Biochemist: An arginine on a loop of the target, met by neighboring aspartates from a nanobody, is the standout residue of this site. The target is a DUF1491 family protein from Devosiaceae.

Its sequence is: MQQLRSDIWCAAFVRRHNDMGKFCVVSRRGDAIAGQIWIEVDHLDGTISLFTPAPGAMMDLPPEDRVFQKRFERADPITVKDRIAREIEFDQDLWVLSVDSRGDDLGLDMV

The starting nanobody is: ELQLVESGGGLVQAGGSLTVSCAASGRTISDFIMGWSRQAPGKERELVAGILKYGATGYADSVKGRFTISRDNAKNTLYLQMNSLKPEDTAMYYCAADESGIPYLDDDDGFDYWGQGTQVTVSG

Predicted complex (target, then binder):
């Protein structure tokens, strides 16, 4: 089983979206090898969506690709930012990526 | 090598506006991710605005809606237009450039080139 390192996965994600002309950045670096990856999407309409790893119970098979769920959809920014801040308190290895996009198709494998 | 020189800082009243500039020489700024960082006394340096190679811009929440980053490739100059200034915007403002292509906002270690800074002071 070969899982892409978190730092390489994040860099590839950011580069792909920047090449498409989207503002995409690493807002917080996590553990380079295996840090979990959260993606916030600013829809430029006053709302933010949050994508987080799919729950472990749904991923009993060995992970070949990272699979995401939409934890919040077009939610109030304060709600999303507070949830991220709380996760950082419990998981210092967390990566946060931020994307400006009107849509929510980010080329992610979704549940 | 890229060299960056900031100018345009000064004293301004709260609610006022100011534009700071960053003149670049040696290399063309369109080849870089560019940004403005600021550092207030006793505070950590904070990246407040960035512009990517293809022109996409982004801002820290503390300045969003008030600050505008832009560049003029013909003059090889980066700008930060600051409106509705507040005393908490008082800081040394630095121009920065990153050749590597991955914008990390959690610190500014990834920027390869830095100017010496220009002071902005906002009085109440």
């Amino acid at each position: 089983m070969q899982q892409l390192r978190s730092d390489i996965w994040c860099a590839a994600f950011v580069r792909r979206h920047n090449d498409m002309g989207k503002f995409c950045v690493v807002s917080r670096r996590g553990d380079a090898i295996a840090g979990q990856i959260w993606i916030e999407v600013d829809h430029l309409d006053g709302t933010i969506s949050l994508f987080t790893p799919a729950p472990g119970a749904m991923m009993d098979l060995p992970p070949e690709d990272r699979v995401f769920q939409k934890r919040f959809e077009r939610a109030d920014p304060i709600t999303v930012k507070d949830r991220i801040a709380r996760e950082i308190e419990f998981d210092q290895d967390l990566w946060v990526l931020s994307v400006d996009s009107r849509g929510d198709d980010l080329g992610l494998d979704m549940v | 090598e890229l060299q960056l020189v900031e100018s345009g800082g000064g004293l301004v009243q709260a609610g006022g506006s100011l534009t700071v500039s960053c003149a670049a020489s040696g290399r063309t700024i369109s080849d870089f991710i560019m940004g403005w960082s600021r550092q207030a006394p006793g505070k950590e340096r904070e990246l407040v605005a960035g512009i990517l190679k293809y022109g996409a811009t982004g801002y820290a929440d503390s300045v969003k809606g008030r600050f505008t980053i832009s560049r003029d490739n013909a003059k090889n100059t980066l700008y930060l237009q600051m409106n509705s200034l507040k005393p908490e915007d008082t800081a040394m403002y630095y121009c920065a450039a990153d050749e590597s292509g991955i914008p990390y906002l959690d610190d500014d270690d990834g920027f390869d080139y830095w100017g010496q800074g220009t002071q902005v002071t906002v009085s109440g």

How do they fit together?

Structural biologist: All the structures and binding effects I describe are computed, and none is measured. Numbering runs sequentially along each chain, with no antibody scheme.

Your arginine is Arg29, and it forms salt bridges with Asp106 and Asp107 in the binder's CDR3 loop. In that same loop, Pro103 and Leu105 make backbone hydrogen bonds with Val26 on a target strand. From CDR2, Leu52 and Ala56 rest against the target's Phe23. Each variant is compared with the best design so far, which I call the template.

Biochemist: Is swapping the binder's isoleucine 102 to leucine something I'd regret ordering?

Structural biologist: Probably; predicted binding gets worse. Ile102, in CDR3, sits against Ala11 on a target helix. The leucine variant can't be placed reliably, so its contacts are unknown. Since the two side chains match in size and are both hydrophobic, I infer that shape matters here.

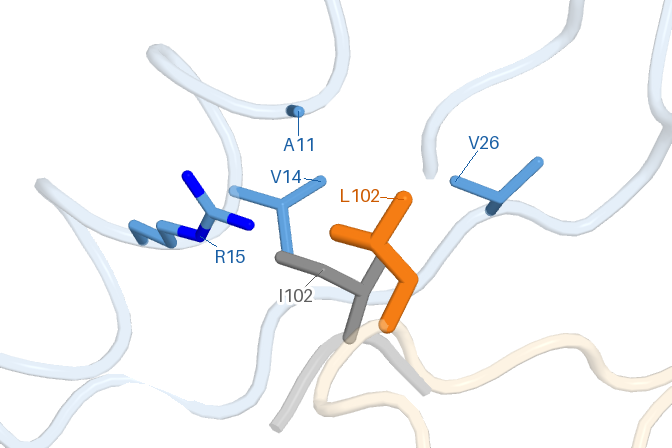
Binder isoleucine 102 to leucine, with the old side chain gray, the new one orange, and target Ala11, Val14, Arg15 and Val26 blue. In every panel, a dashed line is a polar contact in that particular model; some don't hold up in repeat predictions, and the text doesn't count them.

Biochemist: Does alanine 56 to tyrosine reduce the binder's affinity for the target?

Structural biologist: Yes, it reduces the predicted affinity. The methyl group of Ala56 lies against the target's Phe23. Two aromatic rings can stack in principle, but the tyrosine variant has no dependable binding geometry. There may be too little room for a ring.

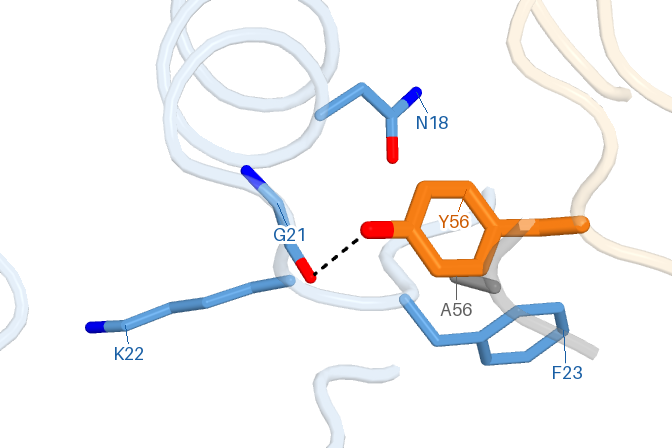
Binder alanine 56 to tyrosine, with target Asn18, Gly21, Lys22 and Phe23.

Biochemist: Would alanine 56 to tryptophan hurt how this binder sticks?

Structural biologist: Yes, it's predicted to hurt. A bulky double ring replaces the methyl beside target Phe23, and the binder's placement becomes uncertain. That also fits the idea of a cramped spot.

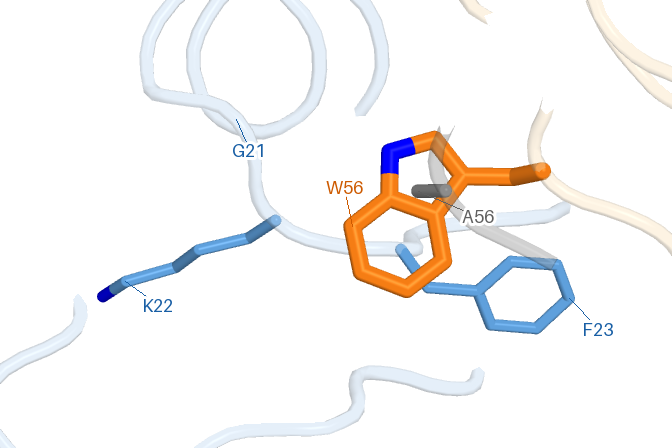
Binder alanine 56 to tryptophan, with target Gly21, Lys22 and Phe23.

Biochemist: What's the binding verdict on isoleucine 102 to glycine?

Structural biologist: Unfavorable: much weaker predicted binding. Glycine has no side chain to meet target Ala11, and no convincing complex emerges. It probably gives up hydrophobic contact while also making CDR3 floppier.

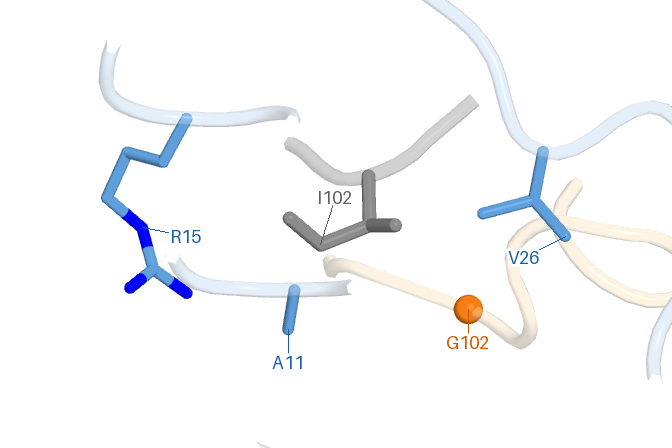
Binder isoleucine 102 to glycine, overlaid on the template's pose, with target Ala11, Arg15 and Val26.

Biochemist: What does aspartate 106 to isoleucine do to the strength of the complex?

Structural biologist: It weakens it in the prediction. Asp106 lies along target Ser27, Arg28 and Arg29, hydrogen bonding to the backbone of Arg29 as well as pairing with its charge. Isoleucine's side chain can do neither, which is a likely cause, though this variant's arrangement is unresolved.

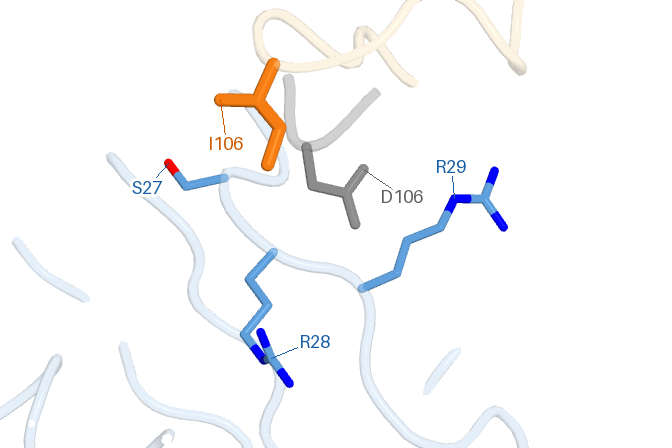
Binder aspartate 106 to isoleucine, with target Ser27, Arg28 and Arg29.

Biochemist: Would I regret ordering aspartate 106 to tyrosine?

Structural biologist: Probably; binding is expected to get worse. Tyrosine can hydrogen bond, but it is neutral and its hydroxyl sits far from the main chain. With no trustworthy structure for the variant, I can only infer that it is a poor substitute for aspartate at target Arg29.

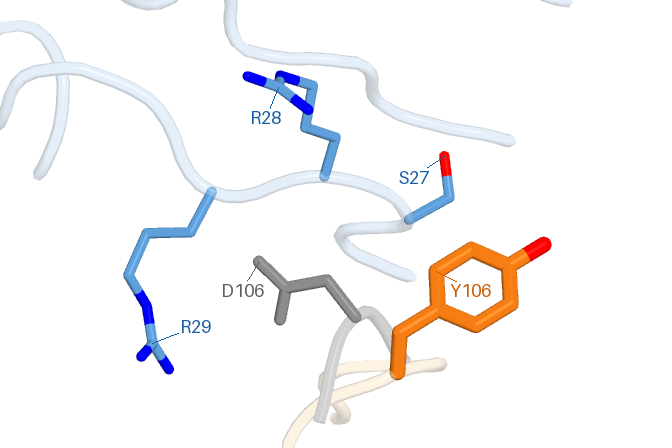
Binder aspartate 106 to tyrosine, with target Ser27, Arg28 and Arg29.

Biochemist: Does aspartate 106 to glutamate reduce affinity?

Structural biologist: Yes, computed affinity falls. Glutamate keeps the negative charge, yet the binder finds no well-defined position. Its extra methylene may carry the carboxylate past the point where it can engage both the backbone and the side chain of target Arg29.

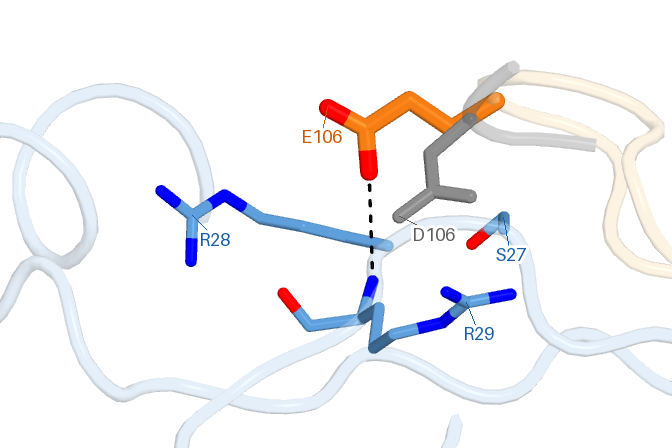
Binder aspartate 106 to glutamate, with target Ser27, Arg28 and Arg29.

Biochemist: Would tyrosine 54 to asparagine hurt the binder's hold?

Structural biologist: No, it's predicted to help, actually. Tyr54, in CDR2, only grazes target Asn18 and Asp19, whereas Asn54 makes a hydrogen bond to the backbone of Asn18. A short amide with a definite partner seems to suit this spot better than a large ring with little to touch. This variant becomes the template.

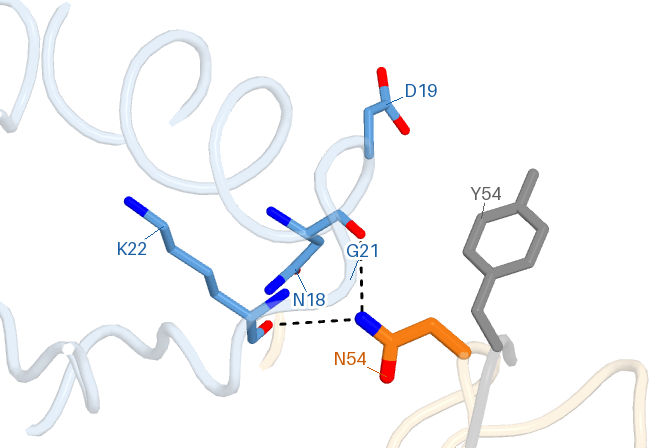
Binder tyrosine 54 to asparagine, with target Asn18, Asp19, Gly21 and Lys22.

Biochemist: What's the verdict on glycine 101 to aspartate?

Structural biologist: Favorable: much stronger predicted binding. Neither residue at this CDR3 position makes a persistent contact with the target, so the contacts don't explain it. Aspartate might restrict the loop's motion, or add attraction to an arginine-rich site from a distance, but both are conjectures. Asp101 joins Asn54 in the template.

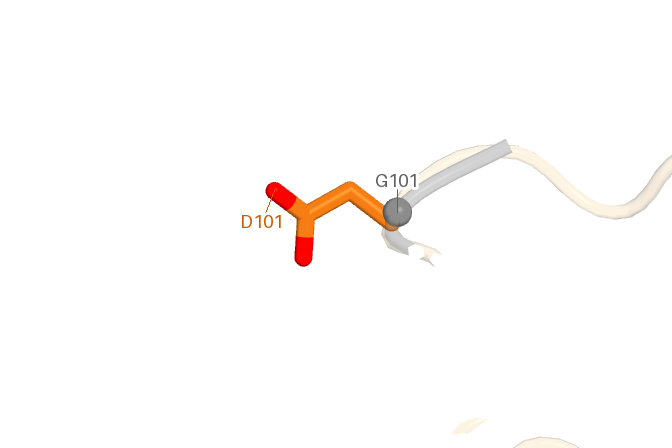
Binder glycine 101 to aspartate, with no target residue near enough to be drawn.

Biochemist: What does tyrosine 104 to aspartate do to the strength of the complex?

Structural biologist: It greatly weakens the modelled complex. Tyr104, in CDR3, leans on target Val26 and Arg29. Aspartate still touches both and forms a salt bridge with Arg29, while binder Ile102 and Pro103 gain contact with target Arg15 and Asn18, respectively. However, binder Asp106 loses its own salt bridge to Arg29. My reading is that the swap sacrifices the tyrosine side chain merely to move an existing charge pair.

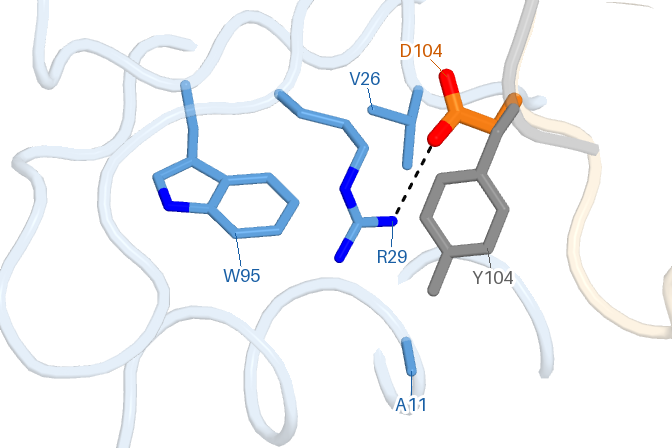
Binder tyrosine 104 to aspartate, with target Ala11, Val26, Arg29 and Trp95.

Biochemist: Is tyrosine 104 to glycine an order I'd regret?

Structural biologist: Probably; predicted binding gets far worse. The side chain that meets target Val26 and Arg29 is gone, and the way the chains meet becomes unclear. Lost contact surface and a looser loop could both contribute.

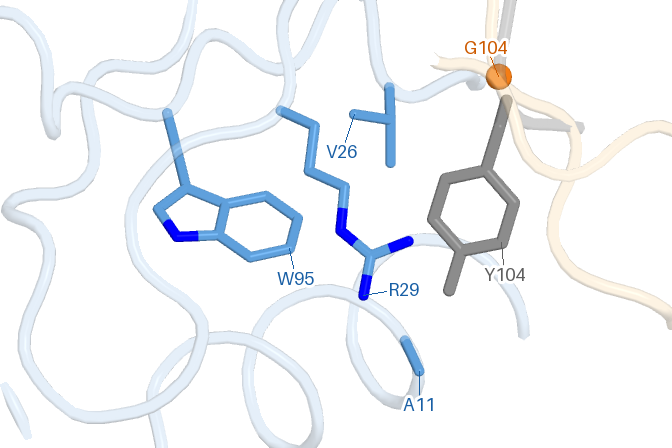
Binder tyrosine 104 to glycine, with target Ala11, Val26, Arg29 and Trp95.

Biochemist: Does tyrosine 104 to phenylalanine lower affinity?

Structural biologist: Yes, it lowers predicted affinity sharply. Phenylalanine lies against target Val26 and Arg29 just as tyrosine does, so those contacts don't account for the drop. The only chemical difference is the hydroxyl, which all three replacements lack. I infer that it matters, although I can't name a partner for it.

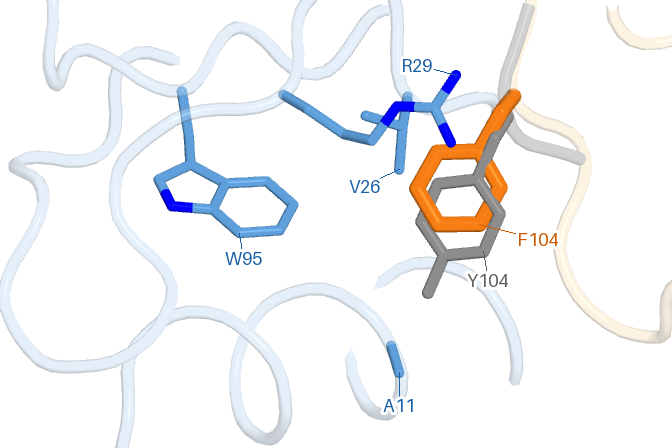
Binder tyrosine 104 to phenylalanine, with target Ala11, Val26, Arg29 and Trp95.

Biochemist: Would alanine 56 to aspartate hurt how the binder sticks?

Structural biologist: Yes, it's predicted to hurt badly. A charged group replaces the methyl next to target Phe23, and no reliable fit results. Stripping water from a carboxylate beside a nonpolar ring is costly. Together with the aromatic swaps, this suggests the position needs something both small and nonpolar.

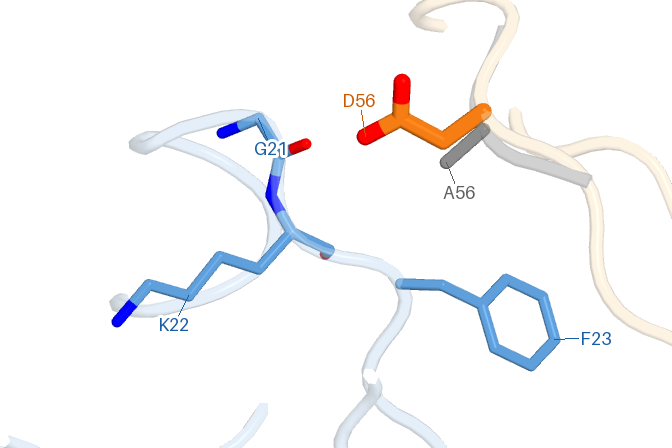
Binder alanine 56 to aspartate, with target Gly21, Lys22 and Phe23.

Biochemist: What's the binding verdict on aspartate 106 to proline?

Structural biologist: Unfavorable: far weaker computed binding. In this template, Asp106 touches target Arg28 and keeps its hydrogen bond and salt bridge with Arg29. Proline removes the carboxylate and constrains the backbone right beside binder Leu105, which pairs with the target strand. Either could matter, but the variant's structure is too uncertain to tell.

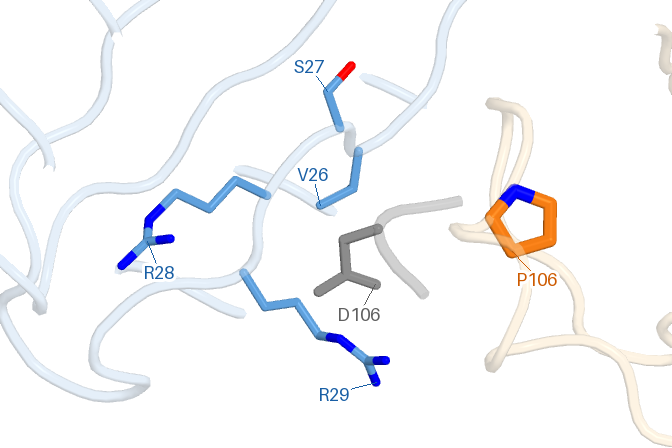
Binder aspartate 106 to proline, overlaid on the template's pose, with target Val26, Ser27, Arg28 and Arg29.

Biochemist: What does proline 103 to methionine do to the complex?

Structural biologist: It's predicted to strengthen it. Pro103, in CDR3, touches target Val14 and Val25. Methionine gives up Val14 but keeps Val25 and the backbone hydrogen bond with Val26. Elsewhere, binder Ile102 gains contact with target Arg15 and binder Leu105 with target Ser27, while binder Leu52 loses a contact the template makes with target Val25. A flexible hydrophobic residue may let CDR3 settle better against the helix and strand. Met103 goes into the template.

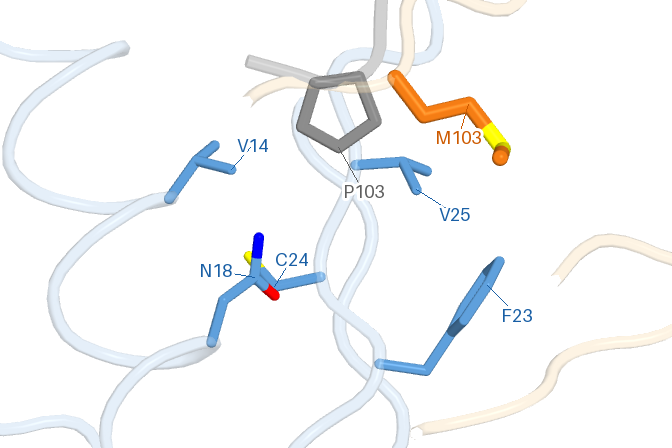
Binder proline 103 to methionine, with target Val14, Asn18, Phe23, Cys24 and Val25.

Biochemist: Would I regret aspartate 106 to tryptophan, binding-wise?

Structural biologist: Probably; modelled binding is much worse. Asp106 nestles against target Arg28 and Arg29, with its hydrogen bond and salt bridge to the latter. Tryptophan loses all of that and merely brushes target Ser27. Its large ring appears to offer little to this polar, positively charged stretch.

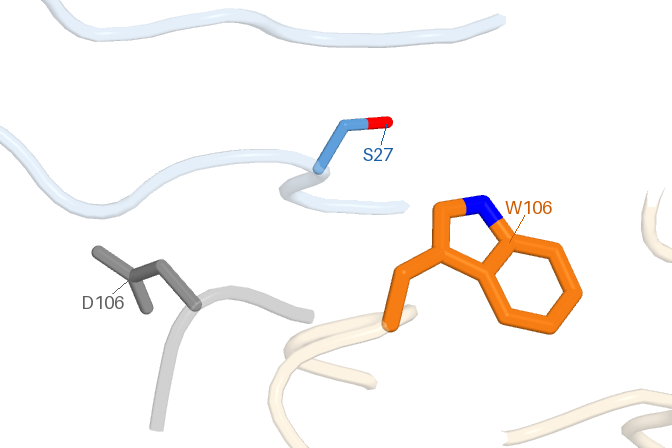
Binder aspartate 106 to tryptophan, with the template overlaid on the variant's pose and target Ser27 drawn.

Biochemist: Does isoleucine 102 to alanine reduce the binder's affinity?

Structural biologist: Yes, the predicted loss is large. Ile102 now spans Ala11, Val14 and Arg15 on the target helix. The alanine variant has no clear docking position, and a lone methyl is presumably too short to cover that surface.

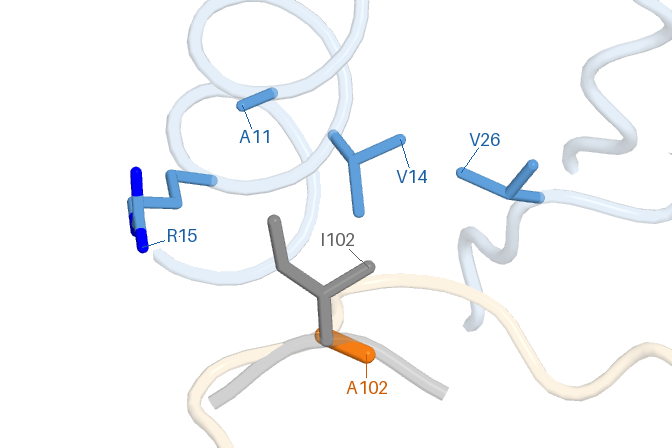
Binder isoleucine 102 to alanine, overlaid on the template's pose, with target Ala11, Val14, Arg15 and Val26.

Biochemist: Which design comes out best overall?

Structural biologist: The one combining tyrosine 54 to asparagine, glycine 101 to aspartate and proline 103 to methionine. It is predicted to bind far better than the starting nanobody, and its interface is modelled with confidence.

Its sequence is: ELQLVESGGGLVQAGGSLTVSCAASGRTISDFIMGWSRQAPGKERELVAGILKNGATGYADSVKGRFTISRDNAKNTLYLQMNSLKPEDTAMYYCAADESDIMYLDDDDGFDYWGQGTQVTVSG

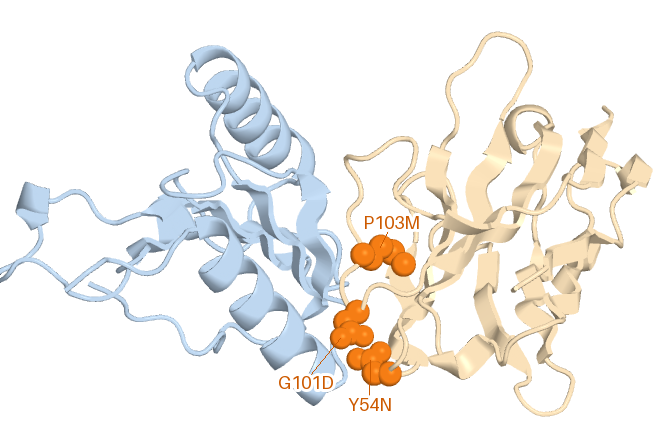
The whole final complex, with the target pale blue, the binder pale orange, and the side chains that differ from the start as orange spheres.

Biochemist: So what does this target want from a binder?

Structural biologist: The predictions favor a CDR3 that pairs its backbone with target Val26 through positions 103 and 105, with hydrophobic side chains there against target Val25. Methionine does better than proline at 103. They favor isoleucine at 102 against the helix, tyrosine at 104 with its hydroxyl intact, and aspartate at 106, whose charge and short reach seem matched to target Arg29. Aspartate is also strongly preferred to glycine at 101, for reasons the contacts leave open.

In CDR2, they favor asparagine at 54 for the backbone of target Asn18, and a small, nonpolar alanine at 56 beside target Phe23. The binder's Leu52, Leu105 and Asp107 make contacts too, and its framework Lys64 forms a salt bridge with target Asp42, which also lies near the like charge of binder Asp61. No variant tests those positions.

The swaps to avoid, on these predictions, put bulk or negative charge at 56, shrink 102, or replace Tyr104 or Asp106. Even close relatives fall short: leucine at 102, phenylalanine at 104 and glutamate at 106 are all expected to weaken binding.